Target, phage virion morphogenesis protein from Pseudomonadota: MAGSFVSVDVRGQKQISQALNRLLKQGSELEPAFRDIGEYLLESTQQRFVDQQAPDGEPWEPLAPTTLKKKKRPDRVLTETGTLADTLNYQLGANQLMLGSNLEYAATHQFGREADGIPARPFLGVAPFEKIEILDILRDHLTDGI

Starting antibody Fv, its heavy (HC) and light (LC) chains each numbered sequentially: VH: QVQLQESGPGLVKPSETLSLTCTVSGFSSSFSRIHWVRQAPGKGLEWLGVIRLSGNTGYNTPFTSRLTISVDTSKNQFSLKLSSVTAADTAVYYCARQDESALDHWGQGTLVTVSS VL: EIVLTQSPDFQSVTPKEKVTITCRASQSVENRLHWYQQKPDQSPKLLIKHATTLESGIPSRFSGSGSGTDFTLTINSLEAEDAATYYCQQSDGRPLTFGQGTKLEIK

A model of the two together, with the target as the first chain:
């Protein structure tokens, strides 16, 4: 969708969705759990820009100067990547947490653009180690911990 | 690498407030929780409390009336305040990062002595 | 509160021997039991997480076993640098609790 929010929904992970449903069955509000998860995932996703890696650990095409010299607009690539990292946010719904960006070039960064020879540099997703941490956060909420 | 470093005054007078800061740094600084643990000289480890990046806290029961843990996310700094201290609060104070339920990185610790 | 009781409190050991330290929880903690080594004037160092998983960078002579309420830390072929106090810690419930510690000394 043109101008749409490019995002990941944490309920896309089956085990996370099941843990959230258990909280609902207890009569618990989801917002405190979503806030904890959102703050964690935001920081972890921003770290992927530092590491220049996809959620699955695969390296991006480097943003190093030698690689950027091969691009027609290297300064724009660095500026857009830095702005994207700095403006990520998460949005809370009653039953939903989404992390993402509404920046015009976010989708190109995530998926690439074949027509322009732009490789994907994925940043949205839940890595295996992030899933483990999110489930631990939810376990604490289920047991009245933090 | 992730580094945690505690800082604060090493000497605190009885009845005053002990105030410590934990600074978290490093490229892989992703975490969800910071814990505070103390160890009196020659004694075992005692869990004080935990804070999440959201600011939500949990305190060990004996400390609920005296302990405040807070976070300043703009500085990656976590603070501990323990009020109305006595000689029994003399200890090495540690902050530690939680990862996968374990405390995988600890600060070097800072000794706080409560004495007149 | 979940109480962790370690045994022994103290052990004087000879290099190259096998050392076993036990930790008993007052209720099941499943596999949420972790082991730490603390040398004099140093902070604790994570050795074993989730009862059995060796932390990266820890020598393979260390191993952990158990689940539920009974856990064991084993040091196969003790080295002089292993002289330290060892703690178990549970993360199954709040408050987090530690065992009282086991001090190993070299004969």
């Amino acid at each position: 969708m043109a101008g749409s929010f490019v995002s990941v929904d944490v309920r896309g992970q089956k085990q996370i969705s099941q843990a959230l449903n258990r909280l609902l069955k207890q009569g618990s509000e989801l917002e405190p759990a979503f806030r904890d998860i959102g703050e964690y995932l935001l920081e972890s996703t921003q770290q992927r820009f530092v590491d220049q890696q996809a959620p699955d650990g695969e390296p991006w095409e480097p943003l190093a100067p030698t690689t950027l010299k091969k691009k027609k607009r290297p300064d724009r690539v660095l500026t857009e990547t830095g702005t994207l990292a700095d403006t990520l946010n998460y949005q809370l719904g009653a039953n939903q947490l989404m992390l993402g960006s509404n920046l015009e070039y976010a989708a190109t960064h995530q998926f690439g653009r074949e027509a322009d020879g732009i490789p994907a540099r994925p940043f949205l997703g839940v890595a295996p180690f992030e899933k483990i941490e999110i489930l631990d956060i939810l376990r604490d909420h289920l047991t009245d911990g933090i | 690498q992730v580094q945690l470093q505690e800082s604060g005054p090493g000497l605190v007078k009885p009845s005053e407030t002990l105030s410590l800061t934990c600074t978290v740094s490093g490229f892989s600084s992703s975490f969800s929780r910071i814990h505070w643990v103390r160890q009196a000289p020659g004694k075992g480890l005692e869990w004080l409390g935990v804070i999440r990046l959201s600011g939500n806290t949990g305190y060990n029961t004996p400390f609920t009336s005296r302990l405040t843990i807070s976070v300043d996310t703009s500085k990656n700094q976590f603070s501990l305040k323990l009020s109305s201290v006595t000689a029994a609060d003399t200890a090495v104070y540690y902050c530690a990062r939680q990862d996968e339920s374990a405390l995988d990185h600890w600060g070097q610790g800072t000794l706080v002595t409560v004495s007149s | 509160e979940i109480v962790l009781t370690q045994s022994p409190d103290f052990q004087s050991v000879t290099p190259k021997e096998k050392v076993t330290i036990t930790c008993r929880a007052s209720q099941s903690v499943e596999n949420r039991l972790h082991w730490y080594q603390q040398k004099p004037d140093q902070s604790p160092k994570l050795l074993i997480k989730h009862a059995t998983t060796l932390e990266s960078g820890i020598p393979s002579r260390f191993s952990g076993s158990g689940s539920g309420t009974d856990f064991t830390l084993t040091i196969n072929s003790l080295e002089a640098e292993d002289a330290a106090t060892y703690y178990c810690q549970q993360s199954d419930g709040r408050p987090l609790t530690f065992g009282q510690g086991t001090k190993l000394e070299i004969k």

All structures and binding outcomes here come from computed models of the complex, not from measurements.

## HC R33N

Q: In the starting design, the first template, HC Arg33 forms salt bridges with target Glu133 and Asp140 and rests against Asp136 and Ile137. Does R33N improve recognition of the target?

A: No, predicted recognition worsens. The variant has no reliably modelled binding position, so its contacts are unknown. A short, neutral asparagine probably cannot replace a long cation that reaches both acids.

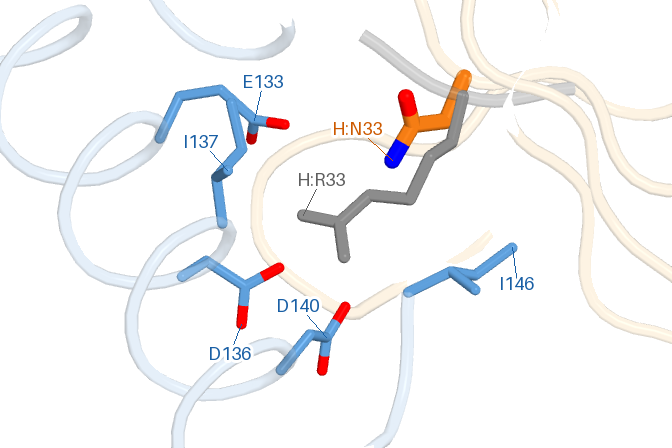
HC R33N overlaid on the template's pose, with the old side chain gray, the new one orange, and target Glu133, Asp136, Ile137 and Asp140 blue. Only one of the repeated predictions is pictured each time, with dashes for its possible hydrogen bonds; only those that persist from model to model count as bonds in the text.

## HC E100K

Q: HC Glu100 lies against target Ile132. Would the E100K variant bind more weakly than the template, or more strongly?

A: More weakly, the prediction suggests. No dependable complex emerges, and the old contact with Ile132 does not explain why reversing the charge should hurt.

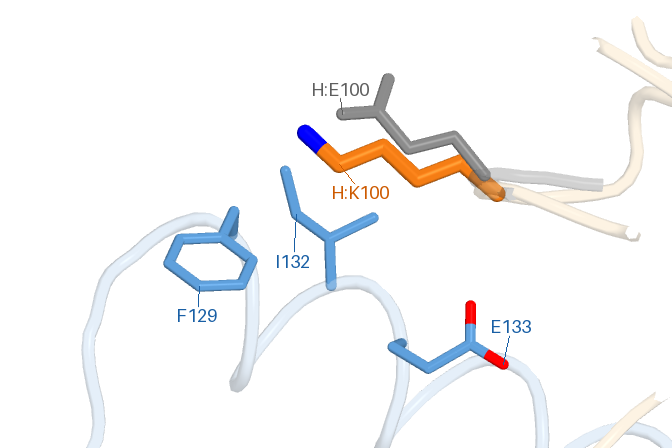
HC E100K overlaid on the template's pose, near target Phe129, Ile132 and Glu133.

## HC S101K

Q: HC Ser101 hydrogen-bonds to target Asp136. How does S101K look for binding?

A: Poor; predicted binding deteriorates, and the variant's placement is uncertain. Although lysine could pair with an acid, it may be too long for a spot where serine already reaches its partner.

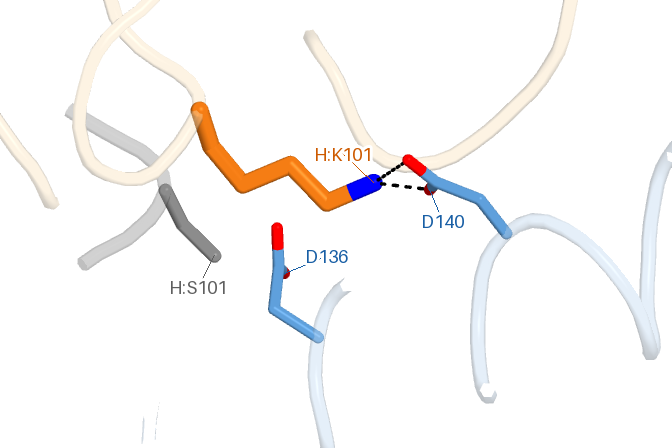
HC S101K with target Asp136 and Asp140.

## HC V50I

Q: HC Val50 makes no consistent contact with the target. Which binds more tightly, the V50I variant or the template?

A: Neither; they look equivalent in the models. Isoleucine also finds no lasting partner, so its extra carbon appears to add nothing. The template keeps valine.

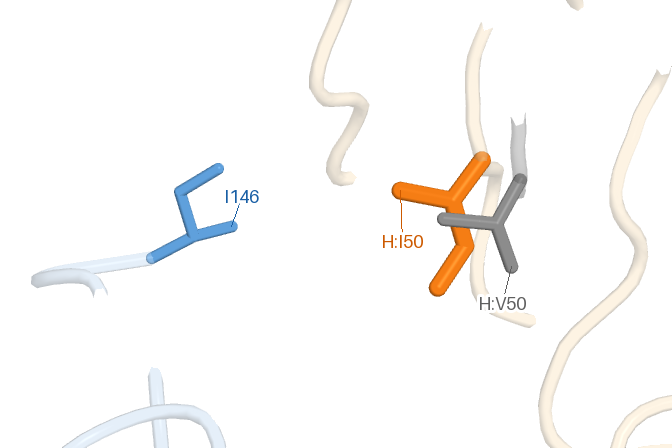
HC V50I with target Ile146.

## HC R33Y

Q: HC Arg33 pairs with target Glu133 and Asp140. So if I introduce R33Y, does binding go down?

A: Yes, it is predicted to drop, with no trustworthy pose to inspect. Bulky tyrosine and small asparagine both fall short, which suggests that this acidic patch calls for arginine's charge and that size is no substitute.

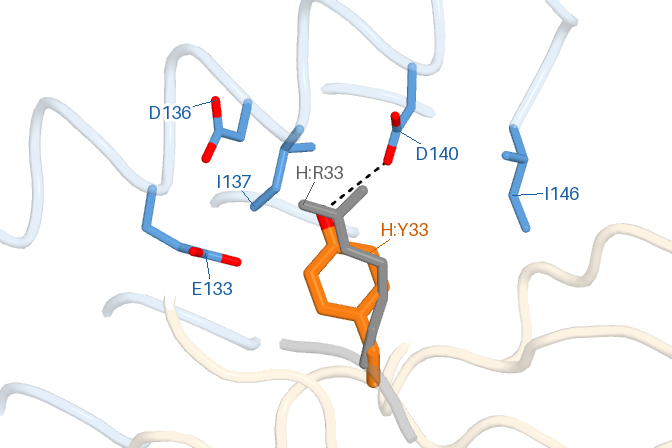
HC R33Y among target Glu133, Asp136, Ile137 and Asp140.

## HC S101Y

Q: S101Y replaces HC Ser101, a hydrogen-bond partner of target Asp136. What is the predicted consequence for binding?

A: Decline. The complex cannot be modelled with confidence. Tyrosine retains a hydroxyl but holds it at the end of a large ring, so, like lysine, it may simply not fit.

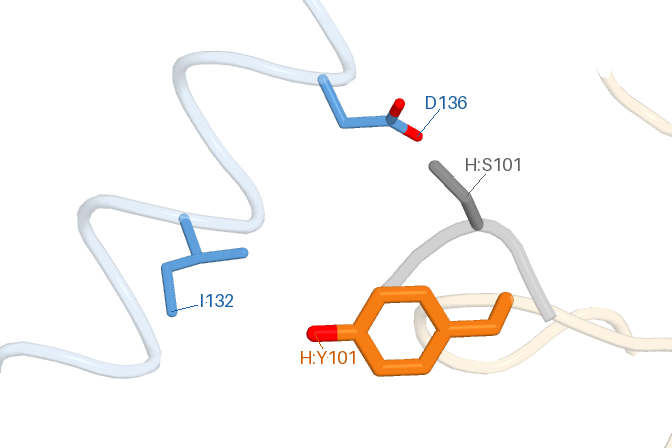
HC S101Y beside target Ile132 and Asp136.

## HC G58S

Q: HC Gly58 has no regular partner on the target. Does G58S confer improved recognition?

A: No; computed recognition is essentially unaffected. Serine does not engage the target steadily either, so the position seems to tolerate a small side chain without benefiting from it. Glycine stays.

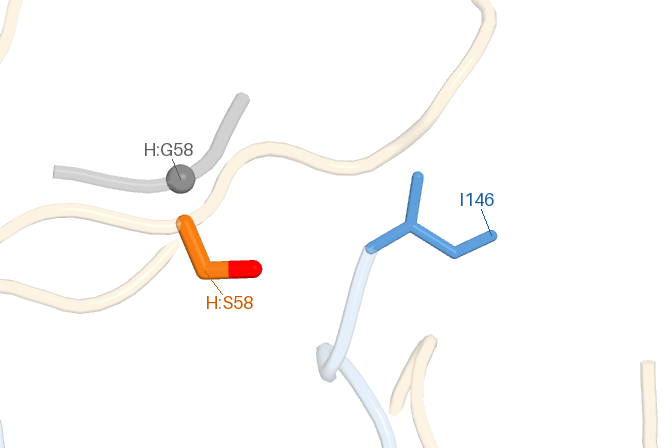
HC G58S with target Ile146.

## HC F31G

Q: HC Phe31 only grazes target Tyr40 and Glu43. Would the F31G variant be a weaker binder than the template, or a stronger one?

A: Weaker, according to the models, which settle on no clear arrangement. The ring may matter more than its light contact implies, or glycine may make the loop too flexible.

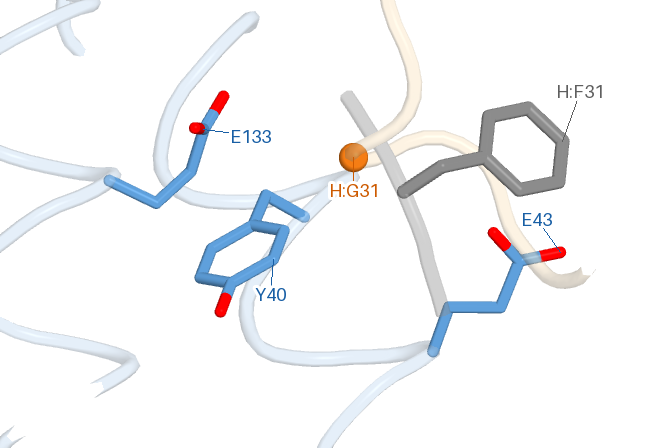
HC F31G near target Tyr40, Glu43 and Glu133.

## LC L96W

Q: LC Leu96 makes no sustained contact with the target. How does L96W look for binding?

A: Unfavorable: binding is expected to weaken. No reliable pose is available to show why. This part of an antibody often sits where HC and LC meet, so a large tryptophan could disturb the neighboring loops.

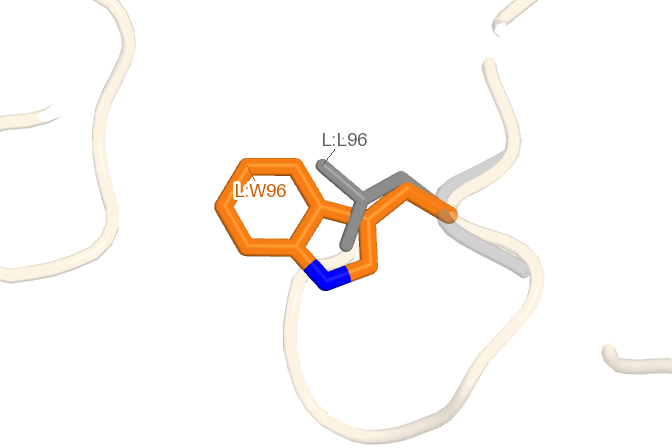
LC L96W overlaid on the template's pose, with no target residue near enough to be drawn.

## LC G93L

Q: LC Gly93 has no stable contact with the target. Compare the G93L variant with the template, still the starting design: which binds more tightly?

A: The G93L variant, by a large predicted margin, and it becomes the template. Leucine itself only brushes target Arg22 and Leu142, but the antibody shifts on the target. HC Phe31 now presses against target Glu39, Tyr40 and Ile137. Meanwhile, HC Ser30 leaves target Ser44, and HC Ser32 gives up its contact with target Tyr40 and its hydrogen bond to Glu133.

The benefit is probably indirect. Replacing a flexible glycine may favor an orientation that seats the aromatic ring of HC Phe31 more snugly.

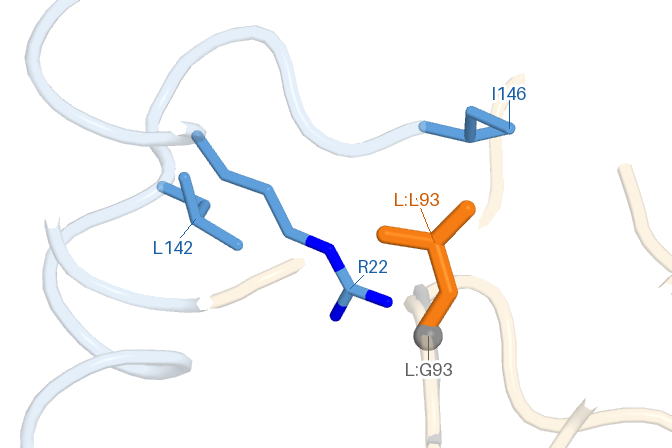
LC G93L near target Arg22, Leu142 and Ile146, with the previous binder overlaid on the new pose.

## HC E100L

Q: In the new template, HC Glu100 rests on target Phe129 and Ile132. If I introduce E100L, does binding go down?

A: Yes, modelled binding falls. Leucine touches the same hydrophobic residues, but contacts disappear elsewhere: HC Phe31 with target Ile137, the LC Ser91 backbone with target Arg139, and the LC Asp92 salt bridge to target Arg22. Since lysine also fared worse, glutamate may help maintain the wider interface, though its own contacts do not show how.

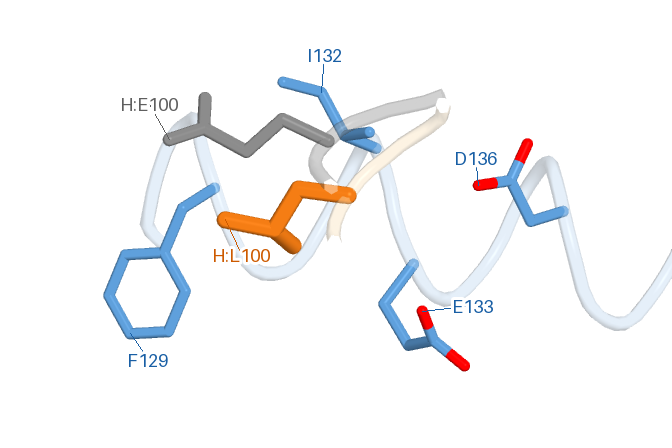
HC E100L with target Phe129, Ile132, Glu133 and Asp136.

## LC R32K

Q: LC Arg32 leans on target Arg139, close to the like charges of that residue and target Arg22. What verdict describes the expected effect of R32K on binding?

A: Decline. Lysine remains near the charge of target Arg139 but no longer packs against it. The pose shifts, and HC Phe31 loses its hold on target Glu39, Tyr40 and Ile137, while HC Ser30 and Ser32 return to target Ser44 and Tyr40, respectively. The edit seems to keep the repulsion while undoing much of the rearrangement that came with LC G93L.

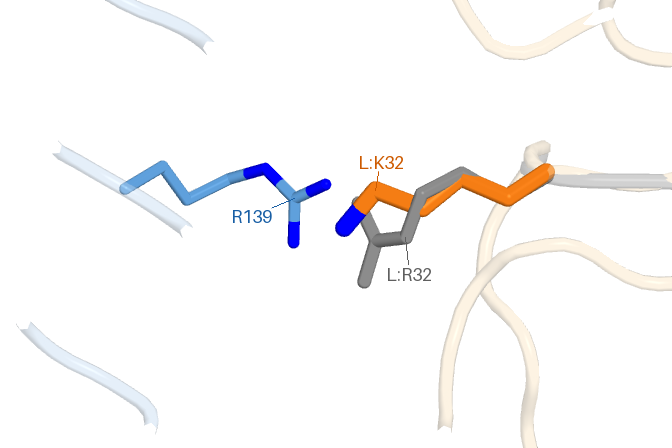
LC R32K beside target Arg139, with the template overlaid on the new pose.

## HC S101K on the LC G93L template

Q: HC Ser101 now hydrogen-bonds to target Asp136 through both backbone and side chain. Does S101K improve recognition in this setting?

A: No, predicted recognition worsens greatly. Lysine lies along target Asp136, forms a salt bridge with Asp140 and bonds to the Ile146 backbone, but it also approaches the positive Arg139. As the antibody shifts, HC Trp47, Arg52 and Leu53 gain packing contacts, while HC Phe31 loses target Glu39 and Ile137, and HC Glu100 loses target Ile132. The new contacts apparently cannot make up for the lost serine bonds and the displaced interface.

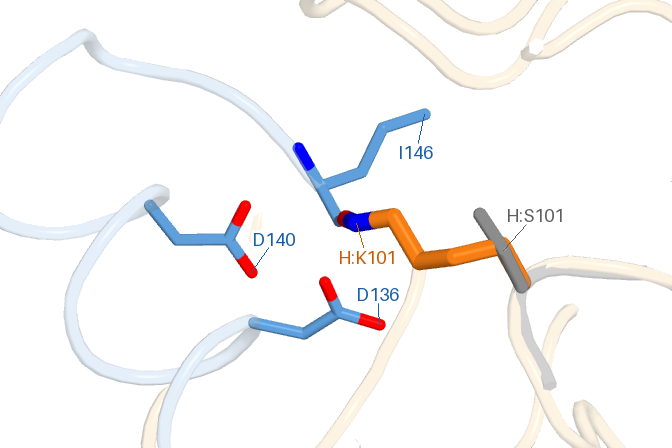
HC S101K with target Asp136, Asp140 and Ile146, the template overlaid on the new pose.

## HC F31H

Q: HC Phe31 nestles against target Glu39, Tyr40 and Ile137. Would the F31H variant bind more weakly than the template, or more strongly?

A: More weakly, as modelled. Histidine still contacts target Glu39 and Tyr40 and even hydrogen-bonds to their backbones, but it no longer packs against Ile137. The LC Ser91 backbone bond to target Arg139 also goes. Taken with F31G, this suggests that a large nonpolar ring is worth more here than added hydrogen bonds.

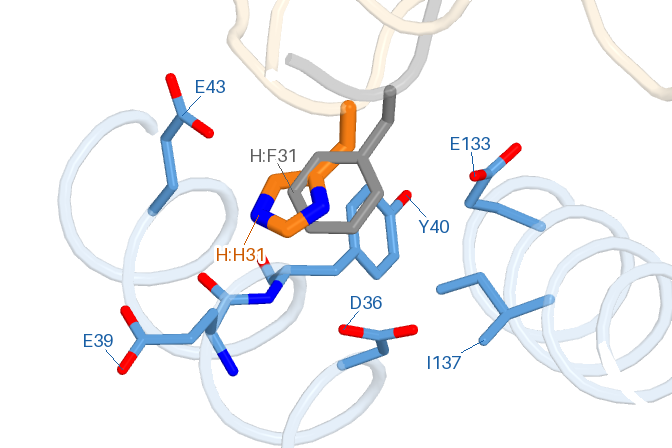
HC F31H among target Asp36, Glu39, Tyr40, Glu43, Glu133 and Ile137.

## LC E30Y

Q: LC Glu30 touches target Gln15 and hydrogen-bonds to it. How does E30Y look for binding?

A: Unremarkable, with predicted binding about the same. Tyrosine settles against target Gln18 instead, plausibly trading one modest contact for another. The template keeps glutamate.

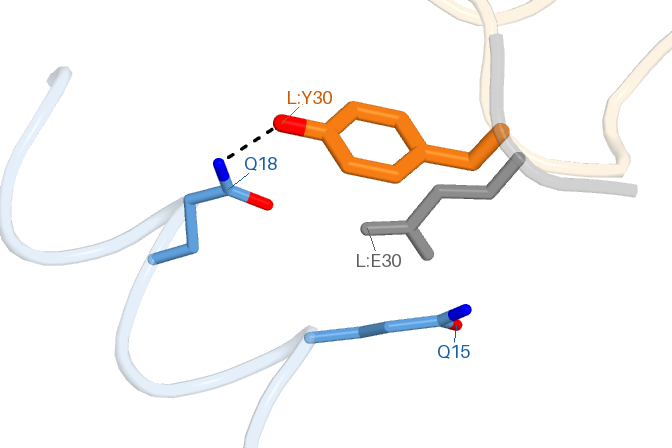
LC E30Y with target Gln15 and Gln18.

## LC R32Y

Q: LC Arg32 still lies against target Arg139 and near target Arg22, both positive like itself. Which binds more tightly, the R32Y variant or the template?

A: The R32Y variant is predicted to, and the edit is carried forward. Tyrosine preserves the packing against target Arg139 and adds a hydrogen bond to it. LC Glu30 gains a salt bridge to the same arginine and LC Leu93 settles onto target Leu142, although the LC Ser91 backbone bond to target Arg139 is lost. The contrast with lysine suggests that the gain comes from removing the repulsion while keeping a broad contact surface.

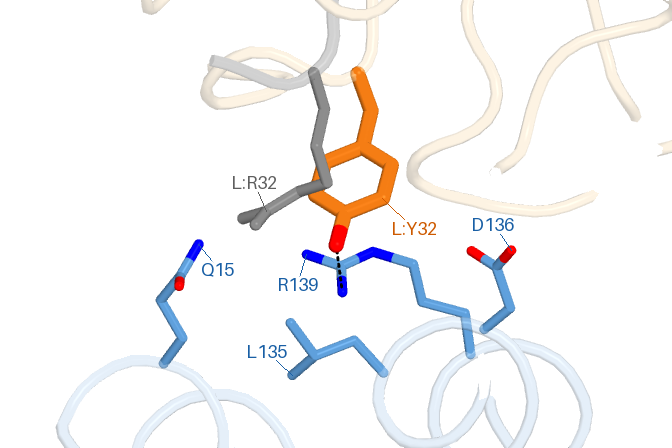
LC R32Y with target Gln15, Leu135, Asp136 and Arg139.

## The final design and the target's preferences

The best design of the series carries LC G93L+R32Y: VH: QVQLQESGPGLVKPSETLSLTCTVSGFSSSFSRIHWVRQAPGKGLEWLGVIRLSGNTGYNTPFTSRLTISVDTSKNQFSLKLSSVTAADTAVYYCARQDESALDHWGQGTLVTVSS VL: EIVLTQSPDFQSVTPKEKVTITCRASQSVENYLHWYQQKPDQSPKLLIKHATTLESGIPSRFSGSGSGTDFTLTINSLEAEDAATYYCQQSDLRPLTFGQGTKLEIK

It is predicted to bind far better than the starting design, with moderate confidence in the modelled interface.

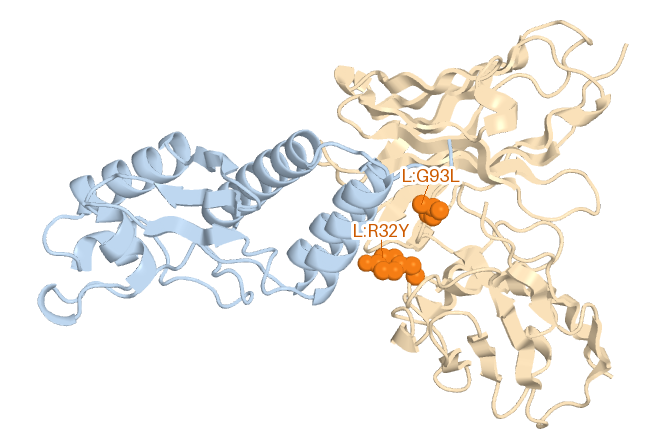
The whole final complex, with the target pale blue, the binder pale orange, and the side chains changed by LC G93L+R32Y as orange spheres.

The predictions favor positive side chains opposite the target's acidic helices. HC Arg33 bridges target Glu133 and Asp140, HC Arg52 bridges target Asp36 and Asp140, and LC Arg94 also pairs with target Asp140, though only HC Arg33 was varied. Target Asp136 is met by hydrogen bonds from HC Gln98 and Ser101, and the serine apparently needs to stay small.

Around target Arg22 and Arg139, the favored partners are neutral or acidic: LC Tyr32 for packing and hydrogen bonding, and LC Glu30 and Asp92 for salt bridges. The models also prefer the nonpolar ring of HC Phe31 against target Tyr40 and Ile137, leucine over glycine at LC position 93 beside target Leu142, and HC Glu100 next to target Ile132.

They argue against a positive charge at LC position 32, bulk at HC position 101, tryptophan at LC position 96, a smaller or more polar replacement for HC Phe31, and giving up the charges of HC Arg33 or Glu100.